Q: The target is protein C10 from Leptopilina, and the binder is a minibinder of 84 residues.

Target sequence: MTTFSCTPESAKAILTDVLAALNAPENIQKMSVAKENSGNEMLKMMQFVFPIVTQIQMEVLRKYGFPEGREGTVQFAQLIRTLEREDSEILRLHNQVRQHFLPHIPVDTSAEASL

Starting binder sequence: NREKEILELFKKFMRNAVKFFDENEGNEEMIEMFSEFFADFFELLSQLNLSREVRKRMKRIARRALRKHKDNPYVKQLRAQFGV

Structure prediction before any mutation:
Amino acid sequence: MTTFSCTPESAKAILTDVLAALNAPENIQKMSVAKENSGNEMLKMMQFVFPIVTQIQMEVLRKYGFPEGREGTVQFAQLIRTLEREDSEILRLHNQVRQHFLPHIPVDTSAEASL
Amino acid sequence: NREKEILELFKKFMRNAVKFFDENEGNEEMIEMFSEFFADFFELLSQLNLSREVRKRMKRIARRALRKHKDNPYVKQLRAQFGV
């Protein structure tokens, strides 16, 4: 079993590639249709939007040697969740990925919510 | 009240999550997908720096909701991740 020794620099590069793919016009349009069908309902976002995001992540991760399919996306997500606790840039990039598939939370004062 | 609204959103989500687990019993792909989605959702909520009382209530709600499926490997991992 290969240990994934992903540096913070590699994680940032991968997240940047994921964001570029998610922000590509064809993918934005695909997600926009799914978001319309979901109506900001949490389980519908999970069912209709999240799979699109996961597929795009899977395609990007193939370039970086992660396992094929969902296993690779799960391993990447777990790795990033560990790294983001120690690196605020990784957290910021990962939150931008999260914004593509999580419903908008009705509170808008995240600066007030952080000390 | 912002924290009250977040708690109600979380309660609704967890009620729907229990229903989802019940309806998709044996569908490992769907359960895995929910677990990853929930992990990210909970992380965003944790970044809101909610009061200790609200965080305790959220953990209590999640623990109660996930207990029905405590033997599912993905639910076990999710519970361990969130300390519930």

The structures here, and whether each change helps or hurts binding, are computer predictions that no measurement has confirmed. The first trial makes two mutations in the starting design, R2S and D40M. How does it fare?

A: The pair is predicted to be harmful, so the start remains the best design so far. On binder helix 2, D40 forms salt bridges with the target's R81 and R98. M40 still lies against R98 and F101 and adds F50, but it has no charge to offer the two arginines, a likely reason for the loss. On helix 1, R2 rests on the target's V107, and the shorter S2 hardly reaches it. The two effects can't be separated.

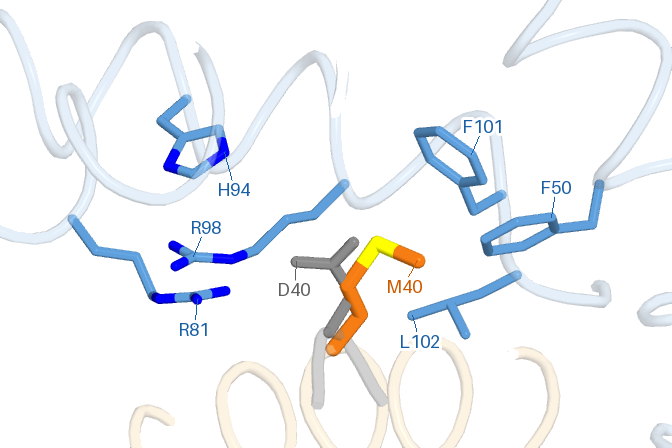
The D40M mutation, with the old side chain in gray, the new one in orange and target residues including R81, R98 and F101 in blue. Throughout, dashed lines are the polar contacts of just the one model drawn; some don't hold up in repeat predictions, and the text doesn't count them.

Q: Next, N16S on helix 1 and N49Q in a loop, again in the starting design. What do they do?

A: Together they are predicted to be harmless, with no real change, and they are not carried forward. N16 sits against the target's L43; S16 keeps that contact and also meets M42. N49 grazes S114 near the target's end, and Q49 loses even that. Neither position seems to matter much with these side chains.

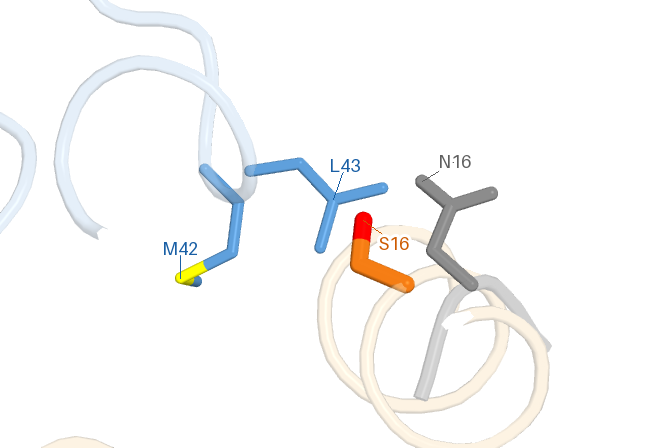
The N16S mutation beside M42 and L43 of the target.

Q: What about N16E with E32F, one on helix 1 and one on helix 2?

A: This trial is predicted to be helpful, and both mutations are carried forward. E32 touches only V74 on a target helix, whereas F32 spreads over R70, T73 and V74. A plausible reason is that a large aromatic ring covers this surface better than a charged chain does. E16 stays against L43, much as N16 does. The mutations came together, so the credit can't be assigned for certain.

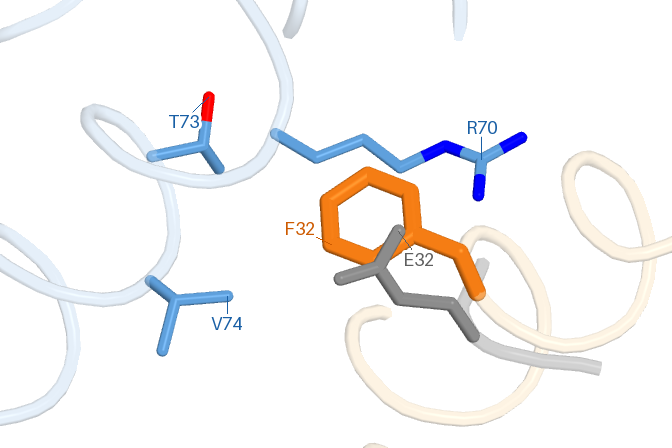
The E32F mutation facing R70, T73 and V74 of the target.

Q: Now F13I on helix 1 and Q81W on helix 4, added to the best design so far?

A: They are predicted to be harmful and are dropped. I13 still touches the target's M42, but it is smaller than phenylalanine and may fill less space there. At the other site, the binder's Q81 hydrogen-bonds to the target's R81; W81 only stacks against that arginine. Either change could be responsible.

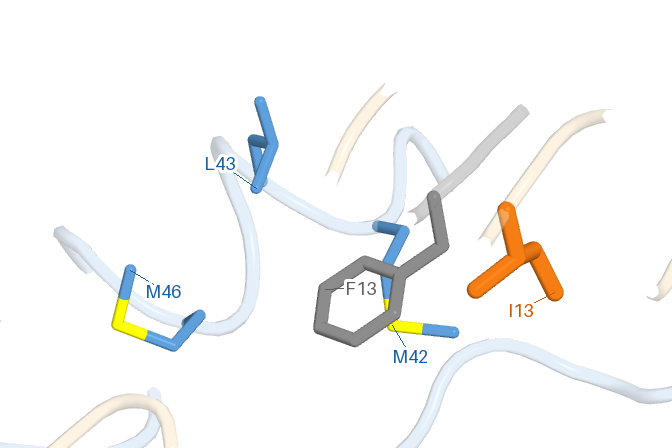
The F13I mutation near M42, L43 and M46 of the target.

Q: And L9M on helix 1 with F34V on helix 2?

A: Also predicted to be harmful, so neither is kept. L9 lightly touches the target's M42 and I105, while M9 shifts to I105 and P106. V34 still meets M46, as F34 does, but with a smaller side chain, which may leave that contact thinner. The hydrogen bond from the binder's Q81 to the target's R81 disappears as well.

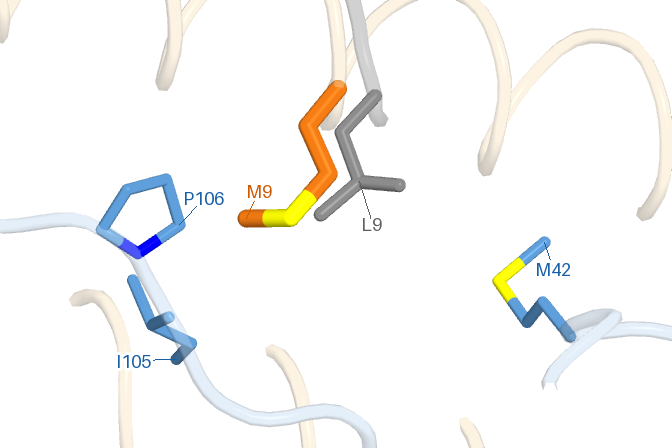
The L9M mutation near M42, I105 and P106 of the target.

Q: The next trial combines F32W and Q81E. What happens?

A: The pair is predicted to be harmless, about level with the best design so far, which stays as it was. W32 keeps the contacts F32 makes with R70, T73 and V74 and extends to T54 and M58. E81 replaces a hydrogen bond to the target's R81 with salt bridges to R81 and R85. The added contacts bring no predicted gain, and they don't show why.

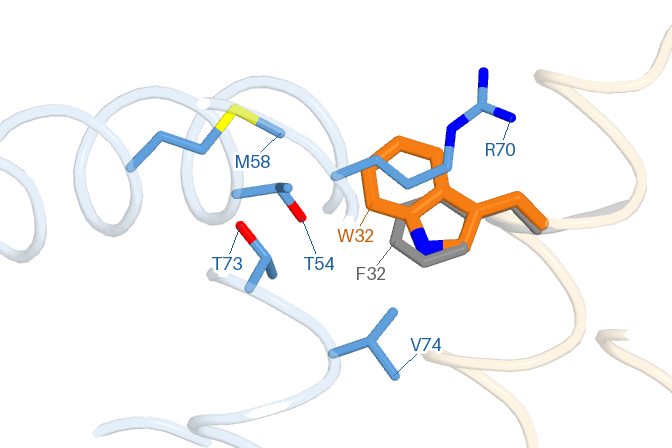
The F32W mutation among T54, M58, R70, T73 and V74 of the target.

Q: Then three at once: F20L on helix 1, E29L on helix 2 and Y74W on helix 4?

A: Predicted to be very harmful, and all three are discarded. F20 lies against M46 and Q47 of the target; L20 touches L43 instead. E29 has a salt bridge with R70, which an uncharged leucine cannot form. Y74 hydrogen-bonds to R70 and covers V74, but W74 keeps only V74. Weaker engagement of R70 is a reasonable suspect, though the three changes are not separated.

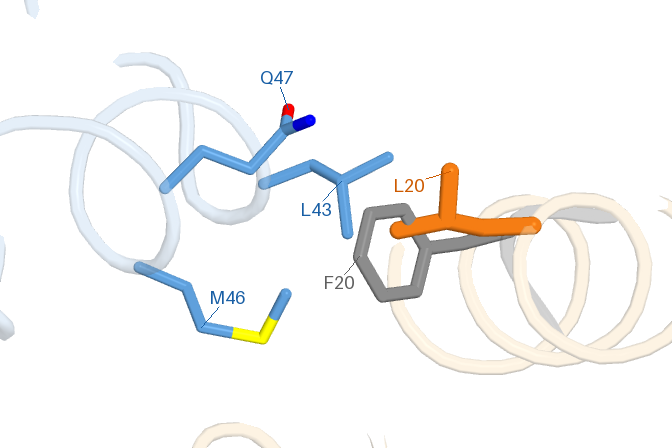
The F20L mutation near L43, M46 and Q47 of the target.

Q: How do E36Q and D40E, both on helix 2, compare with the best design so far?

A: They are predicted to be helpful, and both are carried forward. E36 has a salt bridge with the target's R81 and lies against F50; Q36 keeps F50 but gives up the bridge. Meanwhile D40, which in this design bridges only R98, becomes E40, which bridges both R81 and R98 and still touches F101. The longer acid may simply reach both arginines more easily.

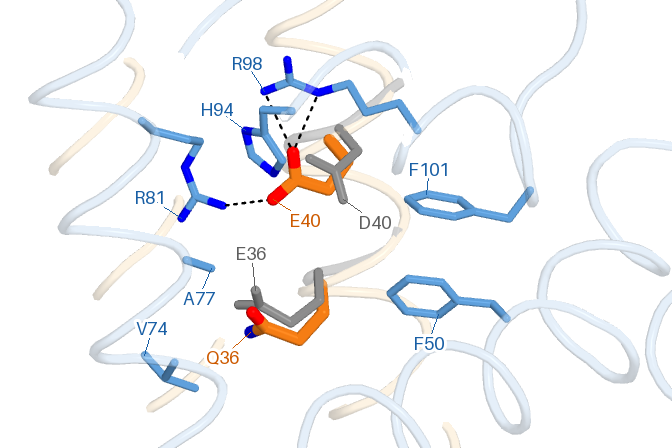
The D40E and E36Q mutations near F50, R81, R98 and F101 of the target.

Q: Next come I6V on helix 1, M33F on helix 2 and K76R on helix 4. What is their effect?

A: The trio is predicted to be helpful and becomes part of the best design so far. F33 meets the same target residues as M33: F50, P51 and T54. V6 keeps V107 but loses I105, and position 76 has no lasting contact before or after. An aromatic ring may suit the F50 and P51 surface better, but the contacts alone don't explain the gain.

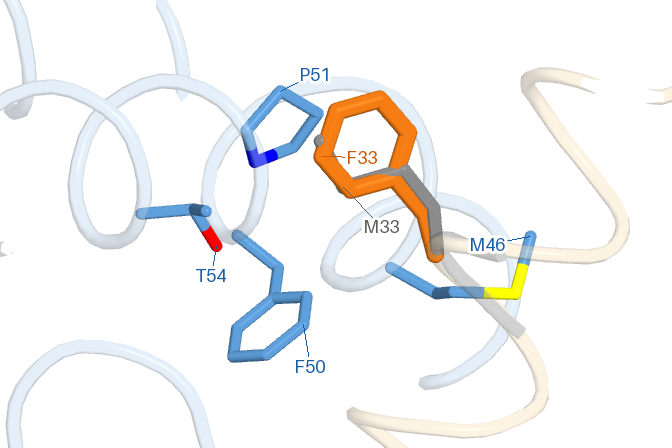
The M33F mutation against M46, F50, P51 and T54 of the target.

Q: What about F20W, F37Y and L44F together?

A: This trial is predicted to be harmful, and none of the three is kept. Y37 retains all of F37's contacts, with M42, M45, M46, F50, F101 and L102, and its side chain adds a hydrogen bond to the backbone of F101. W20 and F44 also touch more of the target than the residues they replace. More contact does not mean a better prediction here; the bulk at 20 or 44 may cost something the contacts don't show.

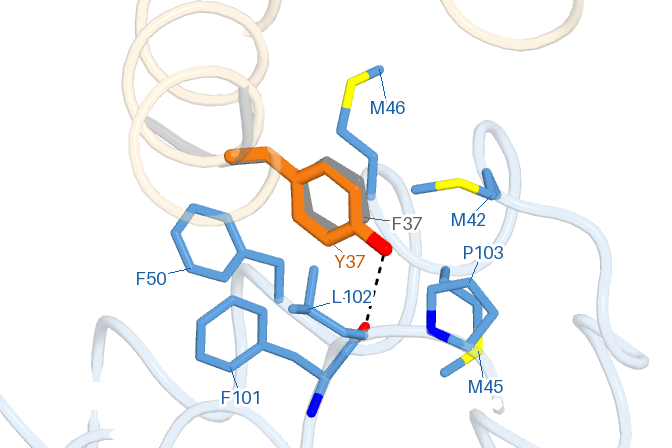
The F37Y mutation, tried with F20W and L44F, among M42, M46, F50, F101 and L102 of the target.

Q: And F37Y again, this time with A17S on helix 1?

A: Now the result is predicted to be helpful, and both mutations are carried forward. Y37 again keeps its greasy surroundings and gains the hydrogen bond to the backbone of the target's F101, which probably helps. S17 grazes L43 just as A17 does. Since F37Y sits comfortably in this pair, the harm in the previous trial more likely came from F20W, L44F or both.

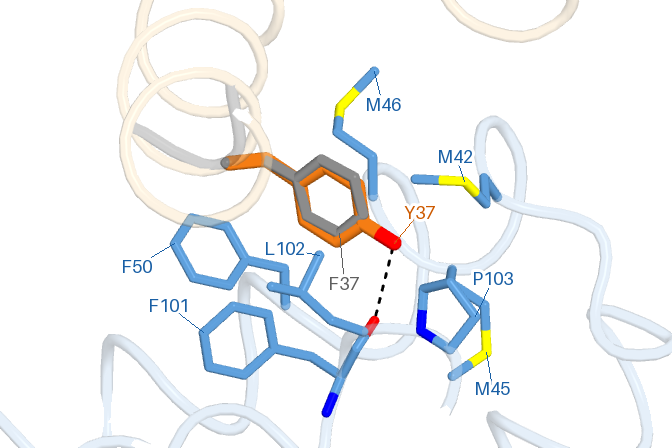
The F37Y mutation, tried with A17S, among M42, M46, F50, F101 and L102 of the target.

Q: Try L44I on helix 2 and Q77N on helix 4. What follows?

A: They are predicted to be harmful and are left out. I44 keeps L102 and adds R98, and N77 keeps the hydrogen bond to the target's Q78. What goes missing is elsewhere: a salt bridge between the binder's E28 and the target's R70. The direct contacts don't explain the loss.

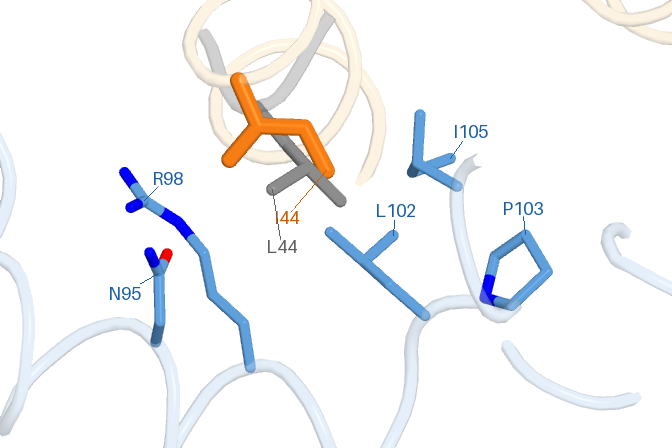
The L44I mutation near N95, R98, L102 and I105 of the target.

Q: How do F33M and E40K do, both on helix 2?

A: Predicted to be very harmful, and neither is kept. The binder can't be placed reliably on the target, so there are no new contacts to read. Before the change, E40 bridges R81 and R98; a positive lysine there would face two positive arginines, a likely source of trouble. M33 appeared in earlier good designs, which makes it the lesser suspect, but the two were not tested apart.

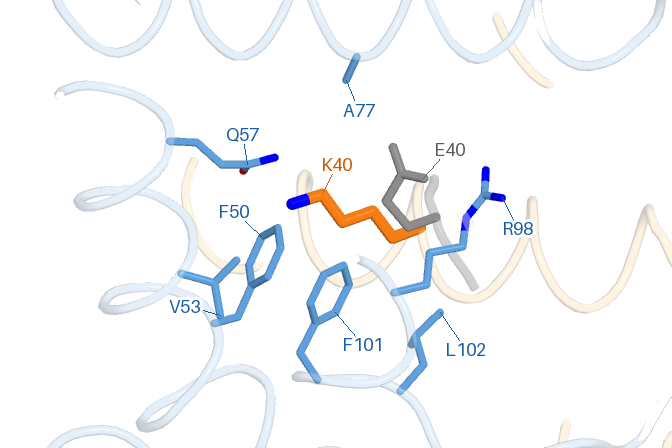
The E40K mutation, laid onto the earlier design's pose, near F50, R98, F101 and L102 of the target.

Q: And F32Q with L44F?

A: Again predicted to be very harmful, and both are rejected. F32 covers R70 and V74, while Q32 holds onto nothing steadily, as might be expected of a polar chain replacing an aromatic ring. F44 reaches N95, R98, L102 and I105, where L44 touches only L102. The wider reach doesn't rescue the design, and L44F may itself contribute to the harm.

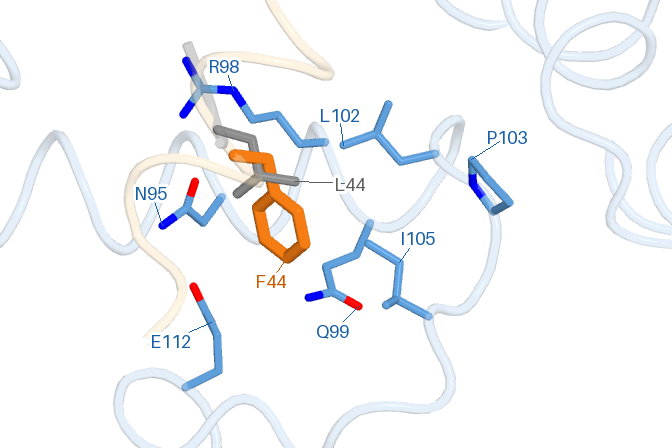
The L44F mutation near N95, R98, L102 and I105 of the target.

Q: What do R2L and Y74L bring?

A: They are predicted to be harmless, with no clear change, so the best design so far stands. L2 keeps R2's contact with P106 and adds V107. L74 keeps V74 but loses R70, while E29 now bridges that arginine in place of E28. Greasy leucine seems acceptable at both positions.

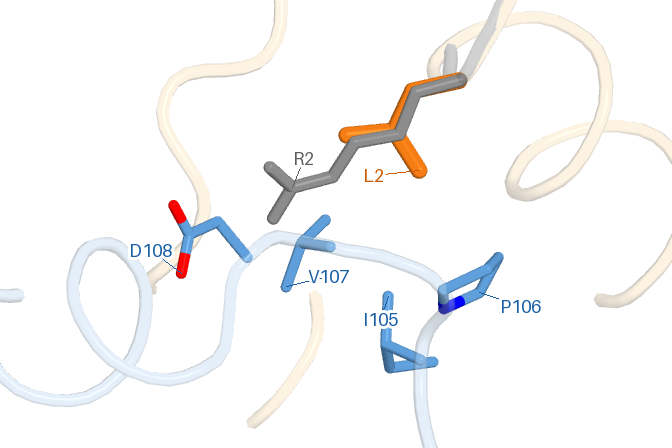
The R2L mutation near I105, P106, V107 and D108 of the target.

Q: Next, Q47F at the end of helix 2 and Q81N on helix 4?

A: The pair is predicted to be harmful and is not kept. F47 keeps L91 and adds E84 and R85, but the shorter N81 loses the hydrogen bond to the target's R81. Y74 also lets go of R70 and V74. Those losses may outweigh what F47 gains.

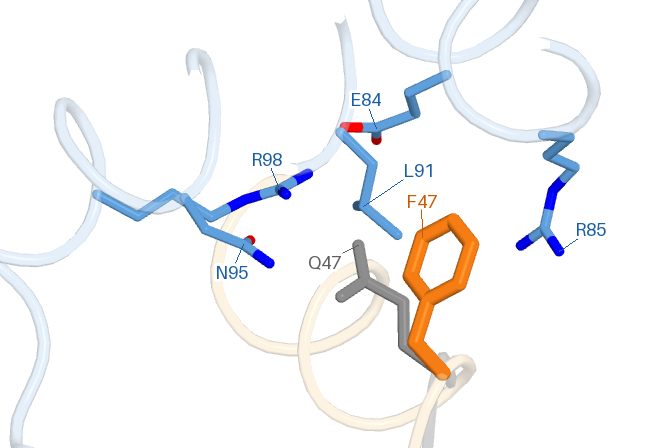
The Q47F mutation near E84, R85 and L91 of the target.

Q: And Q36V with Y74Q?

A: Predicted to be very harmful, so both are dropped. V36 still lies against F50, but Q74 loses both R70 and V74. The binder's hydrogen bonds to the target's Q78 and R81 vanish too. Losing the greasy contact at 74 is a plausible cause, since L74 kept V74 and did no predicted harm, but Q36V can't be cleared.

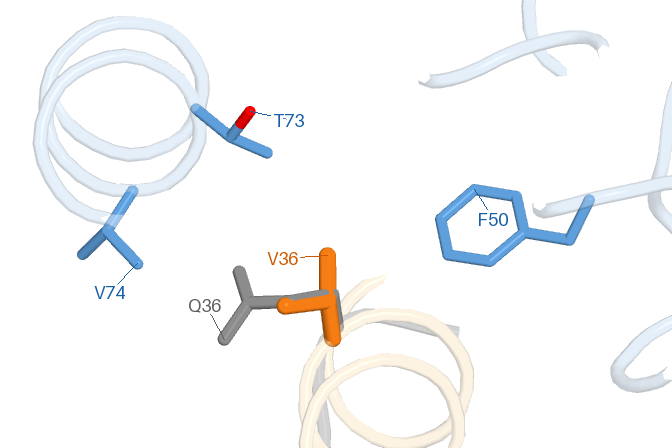
The Q36V mutation near F50, T73 and V74 of the target.

Q: Which design is best overall, and how does it compare with the start?

A: It is the one carrying I6V, N16E, A17S, E32F, M33F, E36Q, F37Y, D40E and K76R. Together these are predicted to be very helpful, a large gain over the start.

Final binder sequence: NREKEVLELFKKFMRESVKFFDENEGNEEMIFFFSQYFAEFFELLSQLNLSREVRKRMKRIARRALRKHKDNPYVRQLRAQFGV

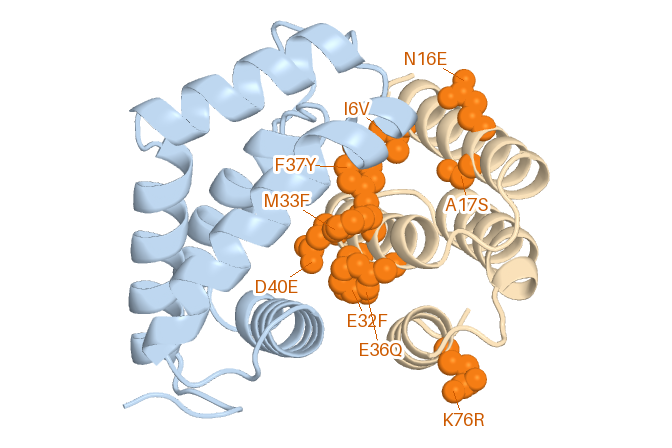
The whole final complex, with the target in pale blue, the binder in pale orange and the side chains that differ from the start as orange spheres.

Q: So what does this target want from a binder?

A: The predictions favor a greasy, largely aromatic helix 2 flanked by well-placed acids. Position 37 carries the center, among M42, M46, F50, F101 and L102 of the target, and tyrosine fits well there. Position 32 favors a large aromatic over R70 and V74, and 33 favors phenylalanine, with methionine workable. Position 40 wants an acid for R81 and R98: both trials that removed the negative charge fared worse, though each carried a second mutation.

Around that core, leucine at 9 and 44 and phenylalanine at 13, 20 and 34 are the safer choices, as every replacement tried there came in a losing trial. Position 74 needs to keep its hold on V74, which tyrosine and leucine do. At 81, glutamine or glutamate can engage the target's R81; tryptophan and asparagine came in losing trials. Position 16 is tolerant.

What to avoid is a positive charge facing the arginines, a polar residue in place of a greasy contact, and extra bulk added only to touch more of the target. Because mutations were always tried in groups, these remain leanings, not proven rules.